Biochemist: The target is RNA polymerase sigma-70 factor from Cytophagales, possibly a single domain of it: MKPIDDNALYEKVKNGDLAAYEQIFKFHYPGISRYAASIVRDLTIGEEIAQEVLMYIWEKRHQINLNTSLKAYIYSSVKNKCINYIKLELPKLQSTTDLEQISSFTSSGMTTDDTELLKKKIQYAIDQLPEKCRNIFVLSRYGGLTYAEIAEDLEISVKTVENQMSIALKKLKESLSEELKEYRIK

The starting nanobody, numbered sequentially like the target, is: EVQLVESGGGVVQPGRSLRLSCAASGFTFSDYLMHWVRQAPGKGLEWIGNIWLSFLTKYNPSLKSLVTISRDDSTNTLYLQMNSLRAEDTAIYYCARSPLRHFHQPYNFDLFDYWGKGTLVTVSS

In silico complex, binder last:
């Protein structure tokens, strides 16, 4: 794909130029849909998030003040939508794979009722995390992003990502300590 | 002063094709999702699909192979091309619009803020 001048095209978009908007859409959509899909682990949902972000750029064209590049704005918006999706859909994720990533192991003796109760308690504990460490935790554990990728995308140091993950894991361990002892998870 | 006016309905034989039109006025066409919805006799509303701009379409999976939605921004006109029509395609066909922020809720008709009066398609021998 040939490079485009995002800022020059976006100035035209602010004046209602549909052809300029189509160029922005076609250039960015493949990359951000794959990026979103890797975070939410679902190609269809990733495509929907990418579409929502690009549609909002048109809808809000008179209100958006770009203090950074359009590309940075788009990727930040995709991350926020991915986080919102993961937060809202965590109780509906019935796959044990995501919970096994959080807990690192599942007892072979666990019953279905115990699994569902554990999922609800884990979701509640995640929802109680401070926003910054929650967002980083979700991007890492559900989105599959490396700490380096999170650091670049959030424009923070890798050390900050590491610290925020440590905070998140400590708070989750404290919130779930009785559940972890019951299932011999330590 | 928002108006949506469907046309192109009528009686058509099974197996034939039909193109419906919806003329839109009173709003900036590019700022809204445009939808086709149908209602067969004695049945509820069935969402057919939507389009934004000329290139972003979604379809009801059960109808995807039978229909094509398009639009012409120079004339503010929305189109529904239907192929290989069957008797069960007999319905009143409506065009409607919704705000862009509702694109992920295409089946929630309460979010469609303006509707056309509909055009009747009868598929009969």
């Amino acid at each position: 794909m040939k490079p485009i001048d995002d800022n020059a095209l976006y100035e035209k978009v602010k004046n209602g130029d549909l052809a300029a908007y189509e160029q922005i859409f076609k250039f960015h959509y493949p990359g951000i849909s794959r990026y979103a899909a890797s975070i939410v682990r679902d190609l269809t949902i990733g495509e929907e998030i990418a579409q929502e972000v690009l549609m909002y750029i048109w809808e809000k064209r008179h209100q958006i003040n770009l203090n950074t590049s359009l590309k940075a704005y788009i990727y930040s918006s995709v991350k926020n939508k991915c986080i919102n999706y993961i937060k809202l859909e965590l109780p509906k994720l019935q796959s044990t794979t995501d919970l096994e990533q959080i807990s690192s192991f599942t007892s072979s003796g666990m019953t279905t009722d115990d699994t569902e109760l554990l999922k609800k308690k884990i979701q509640y504990a995640i929802d109680q995390l401070p926003e910054k460490c929650r967002n980083i935790f979700v991007l890492s554990r559900y989105g599959g992003l490396t700490y380096a990728e999170i650091a670049e995308d959030l424009e923070i140091s890798v050390k900050t990502v590491e610290n925020q993950m440590s905070i998140a894991l400590k708070k989750l361990k404290e919130s779930l300590s009785e559940e972890l002892k019951e299932y011999r998870i330590k | 002063e928002v108006q949506l006016v469907e046309s192109g309905g009528g009686v058509v034989q099974p197996g034939r094709s039909l193109r419906l039109s919806c003329a839109a006025s009173g709003f900036t066409f590019s700022d809204y999702l445009m939808h086709w919805v149908r209602q067969a006799p004695g049945k509820g509303l069935e969402w057919i699909g939507n389009i934004w701009l000329s290139f972003l379409t979604k379809y009801n999976p059960s109808l995807k192979s039978l229909v094509t939605i398009s639009r012409d921004d120079s004339t503010n006109t929305l189109y529904l091309q239907m192929n290989s029509l069957r008797a069960e395609d007999t319905a009143i066909y409506y065009c409607a619009r919704s705000p862009l922020r509702h694109f992920h809720q295409p089946y929630n008709f309460d979010l469609f803020d303006y509707w056309g009066k509909g055009t009747l398609v009868t598929v009969s021998s």

All structures and binding effects here are computed rather than measured.

Is the nanobody swap S30->T favourable or unfavourable for binding?

Structural biologist: Neither; it is predicted to be neutral. In CDR1, serine rests against target L18. Threonine keeps that contact and adds a backbone hydrogen bond to target W58, while binder F55 picks up target Y21. The additions bring no clear benefit, so the starting design remains the running best.

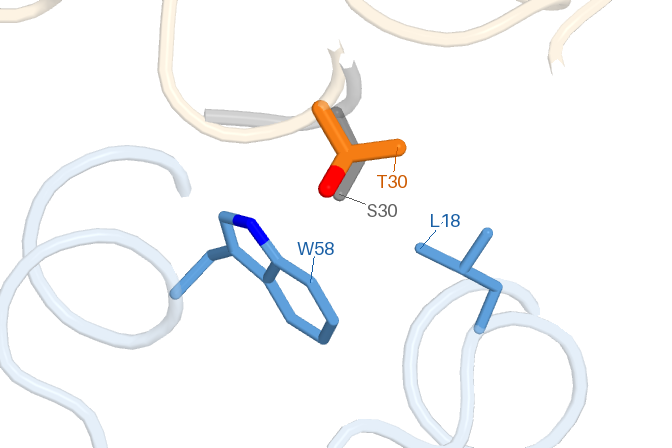
S30->T beside target L18 and W58, with the old side chain gray, the new one orange and target residues blue. The close-ups each come from a single predicted structure, whose polar contacts are dashed; the text goes by what most predictions agree on, which may be fewer bonds.

Biochemist: What's the binding verdict on S30->N?

Structural biologist: No real change is predicted. Asparagine meets target L18 as serine does, suggesting that a somewhat larger polar side chain offers nothing extra. S30 stays.

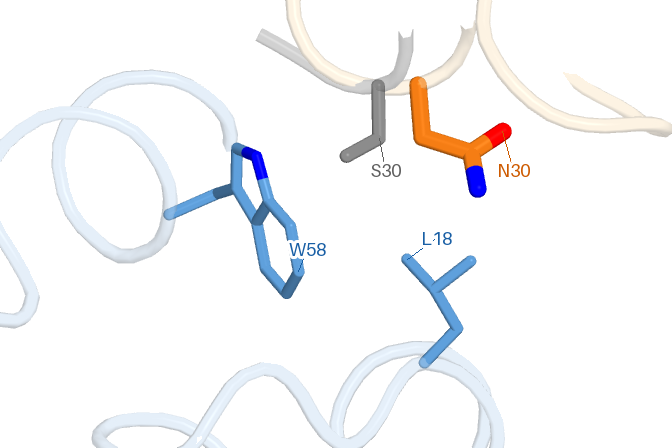
S30->N with target L18 and W58.

Biochemist: With F55->Y, does the binder hold onto the target any differently?

Structural biologist: Not really; the modelled hold is about the same. Either ring at this CDR2 position lies against target E22 and F25, and tyrosine's hydroxyl finds no new partner. F55 is retained.

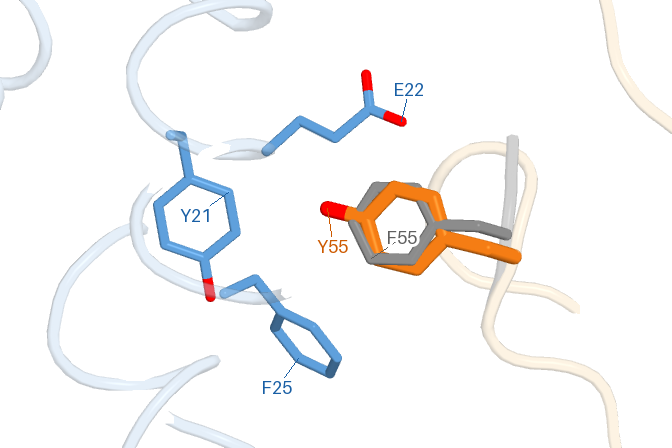
F55->Y with target Y21, E22 and F25.

Biochemist: Does L100->V help or hurt binding?

Structural biologist: Neither, by prediction. Valine is shorter but still hydrophobic, and it preserves this CDR3 residue's contact with target M55. Binder F55 also gains target Y21, but the running best is unchanged.

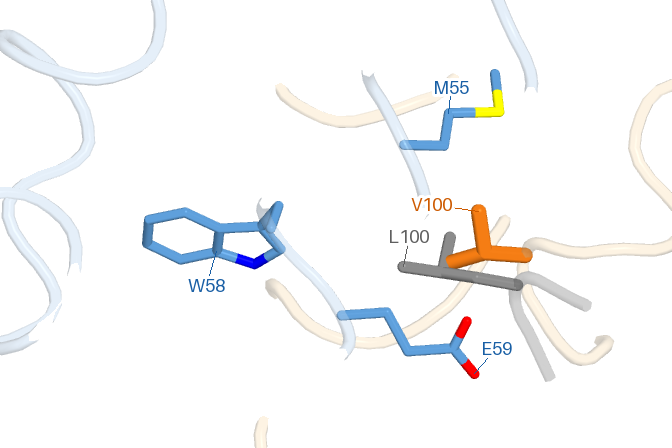
L100->V with target M55, W58 and E59.

Biochemist: What's the verdict on S30->P?

Structural biologist: Favourable: stronger predicted binding. Proline keeps the contact with target L18 and also settles against W58, although binder F103 loses target Q51. Its nonpolar ring may suit those hydrophobic neighbours better than serine, threonine or asparagine, and may steady the loop. This variant becomes the running best.

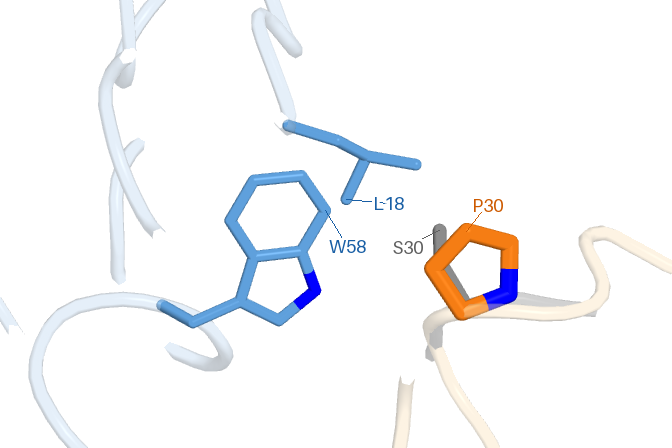
S30->P with target L18 and W58.

Biochemist: If we add L100->E, does the hold change?

Structural biologist: Yes, it is expected to loosen. In the running best, leucine only grazes target M55, W58 and E59. Glutamate presses against E59, bringing negative charges together, which probably costs binding where uncharged valine does not. Binder P30 also loses target L18, and binder D31 its hydrogen bond to W58. L100 stays.

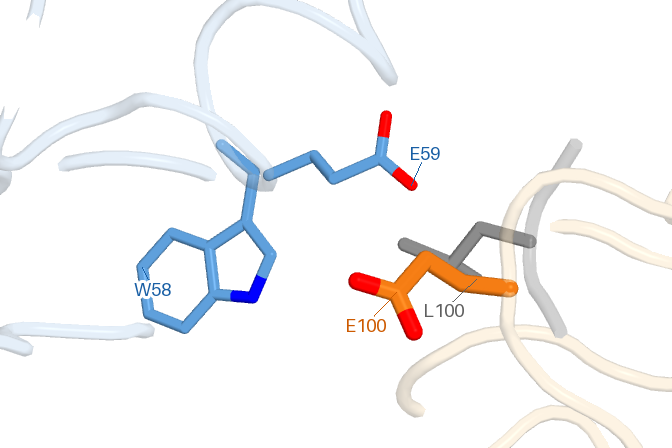
L100->E with target W58 and E59.

Biochemist: Is F103->Y favourable or unfavourable?

Structural biologist: It looks neutral in the predictions. Phenylalanine in CDR3 leans on target M55; tyrosine touches both M55 and E52, and binder H104 gains a hydrogen bond to E52. Those extra contacts don't translate into an advantage, so F103 remains.

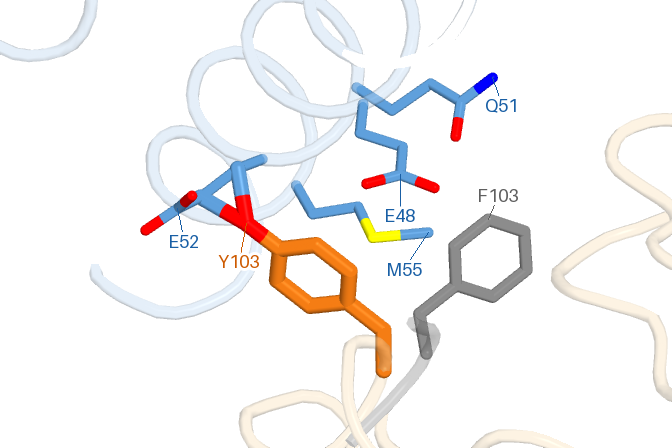
F103->Y with target E48, Q51, E52 and M55.

Biochemist: How does binding fare with W52->D?

Structural biologist: It is predicted to be far weaker. This CDR2 tryptophan nestles against target Y21, M55 and W58. With aspartate, the binder cannot be placed reliably, so its new contacts are unknown. A small charged group is presumably a poor cover for that hydrophobic patch, and the swap is dropped.

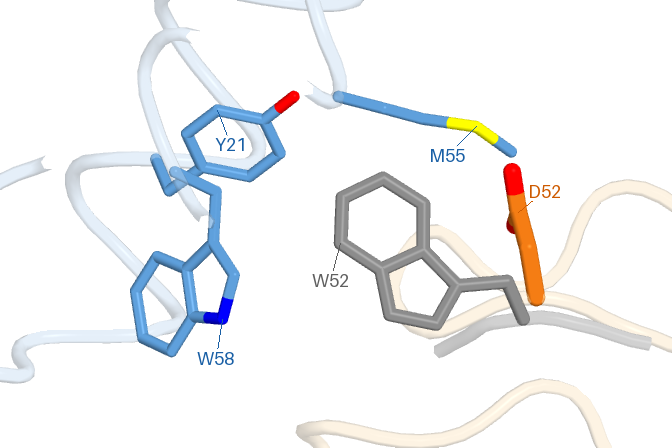
W52->D laid onto the earlier design's pose, with target Y21, M55 and W58.

Biochemist: Does F55->D alter the binder's grip?

Structural biologist: Yes, the predicted grip weakens. Phenylalanine's contacts with target E22 and F25 disappear, and aspartate merely brushes K26. Lost nonpolar packing is the likely cause, perhaps compounded by placing an acid near E22. The running best keeps F55.

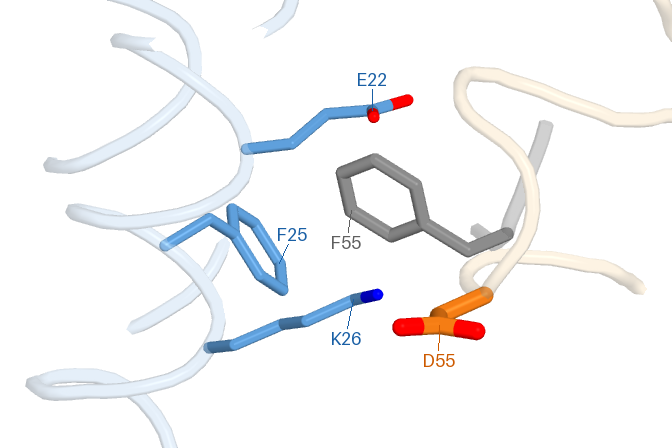
F55->D with target E22, F25 and K26.

Biochemist: Would you call W52->F favourable or unfavourable?

Structural biologist: Favourable, as computed. Phenylalanine touches target Y21, M55 and W58, just as tryptophan does. Binder P30 gains a backbone hydrogen bond to W58 while binder D31 loses its own, and binder F55 reaches Y21. The smaller ring may let the loops settle more comfortably while preserving the hydrophobic surface that aspartate lacks. F52 joins P30 in the running best.

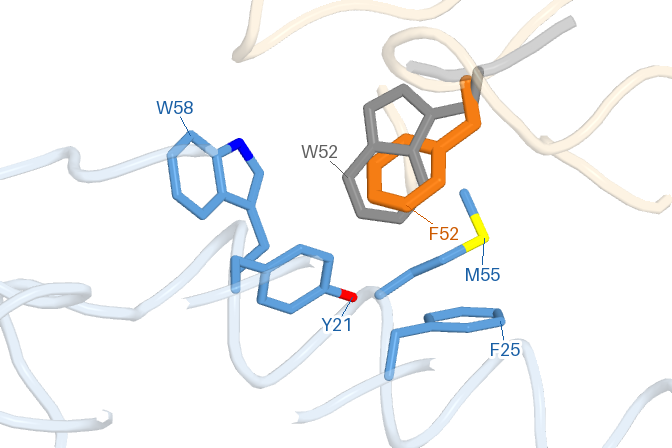
W52->F with target Y21, F25, M55 and W58.

Biochemist: What's the binding verdict on F55->P?

Structural biologist: Unfavourable: weaker modelled binding. Phenylalanine now spans target Y21, E22 and F25, whereas proline reaches only F25. Binder D31 regains its hydrogen bond to target W58 and binder L56 gains target M55, but these apparently don't compensate. Proline may be too short here, or may constrain the loop awkwardly. It isn't kept.

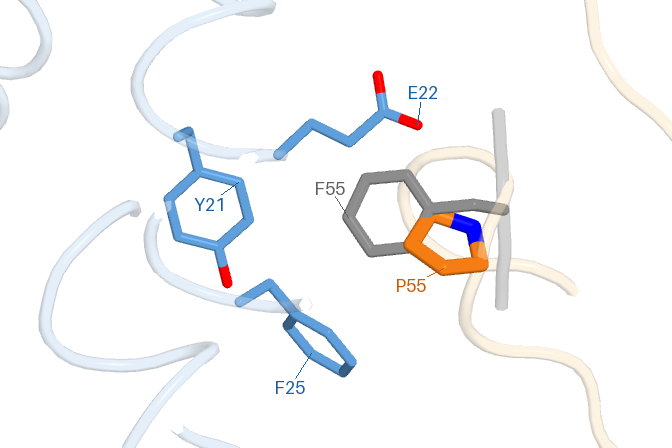
F55->P with target Y21, E22 and F25.

Biochemist: If we swap in K58->Y, does the binder hold on any differently?

Structural biologist: Not really, according to the prediction. Neither lysine nor tyrosine at this CDR2 position makes lasting contact with the target, which may explain the indifference. Binder H104 gains a hydrogen bond to target E52, but the running best stands.

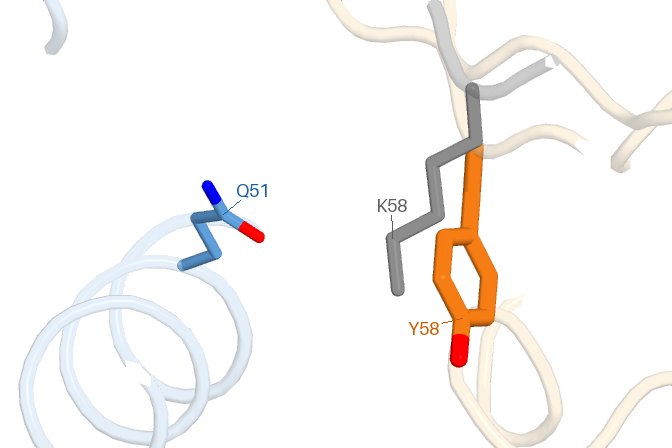
K58->Y with target Q51.

Biochemist: Does D31->W work for or against binding?

Structural biologist: Against it, by a large predicted margin. The CDR1 aspartate forms a salt bridge with target R61, and the tryptophan variant has no trustworthy placement on the target. Losing the charge pair, adding bulk, or both could be responsible. D31 stays.

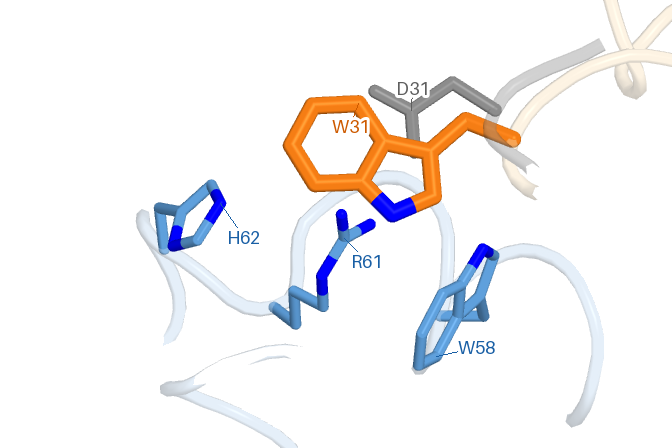
D31->W laid onto the earlier design's pose, with target W58, R61 and H62.

Biochemist: What's the verdict on H104->R?

Structural biologist: Indifferent: no real change in computed binding. Histidine in CDR3 sits against target E48 and E52, and arginine forms salt bridges with both. Binder D31 and K58 gain hydrogen bonds to target W58 and Q51 respectively, and binder F103 meets E48. The contacts don't explain the flat result, though the cost of pulling charged groups out of water can offset their pairing. H104 remains.

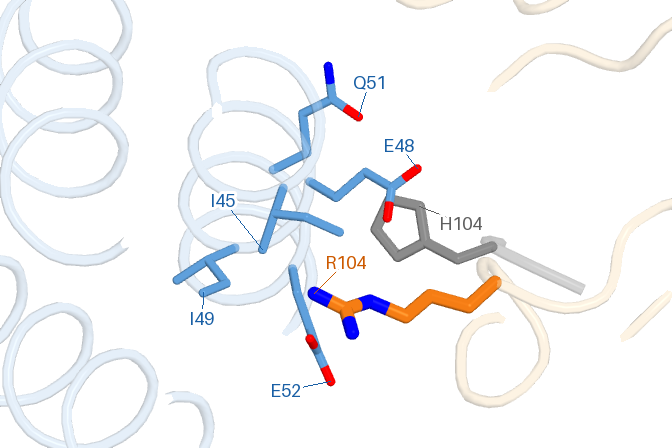
H104->R with target I45, E48, I49, Q51 and E52.

Biochemist: With F55->L, is the hold any different?

Structural biologist: Yes, the binder is predicted to hold on better. Leucine keeps phenylalanine's contacts with target Y21, E22 and F25 and adds K26. Its branched hydrocarbon may fit this helix surface better than a flat ring, while supplying nonpolar reach that aspartate and proline lack. L55 is carried forward.

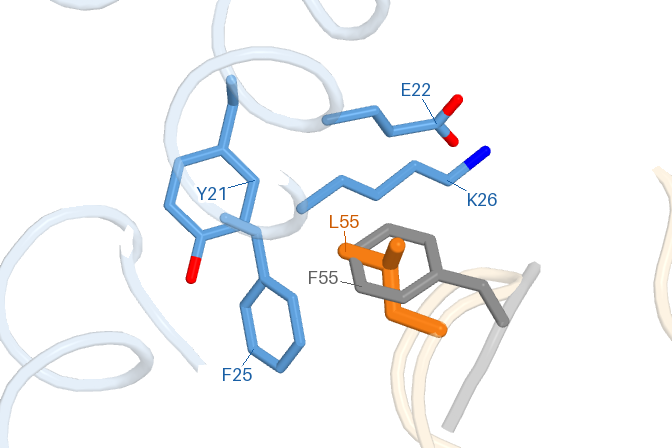
F55->L with target Y21, E22, F25 and K26.

Biochemist: Which design is best overall?

Structural biologist: The one combining S30->P, W52->F and F55->L. Its predicted binding is far better than the starting design's, and its interface is modelled with confidence.

Its sequence is: EVQLVESGGGVVQPGRSLRLSCAASGFTFPDYLMHWVRQAPGKGLEWIGNIFLSLLTKYNPSLKSLVTISRDDSTNTLYLQMNSLRAEDTAIYYCARSPLRHFHQPYNFDLFDYWGKGTLVTVSS

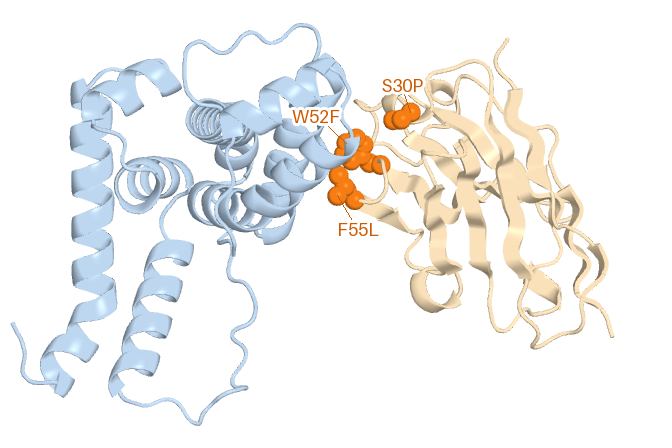
The whole final complex, with the target pale blue, the binder pale orange and the side chains that differ from the start as orange spheres.

Biochemist: What does this target want from a binder?

Structural biologist: The predictions favour well-fitted nonpolar side chains against its helices. At binder position 52, phenylalanine suits target Y21, M55 and W58 better than tryptophan. At 55, leucine does best along target Y21, E22, F25 and K26. In CDR1, they favour proline at 30, with its backbone hydrogen-bonded to target W58, and aspartate at 31, paired with target R61.

Around these, binder L53 touches target L18 and Y21, binder L56 meets F25 and Q51, and framework D73 meets L18, though no swap tests those positions. CDR3 seems more tolerant: leucine or valine serves at 100 and phenylalanine or tyrosine at 103, both by target M55, and histidine or arginine at 104, by target E48 and E52.

The predictions argue against aspartate at binder 52 or 55, glutamate at 100 beside target E59, proline at 55 and tryptophan at 31. Extra hydrogen bonds or salt bridges don't reliably help; the gains appear to come from refining the hydrophobic fit.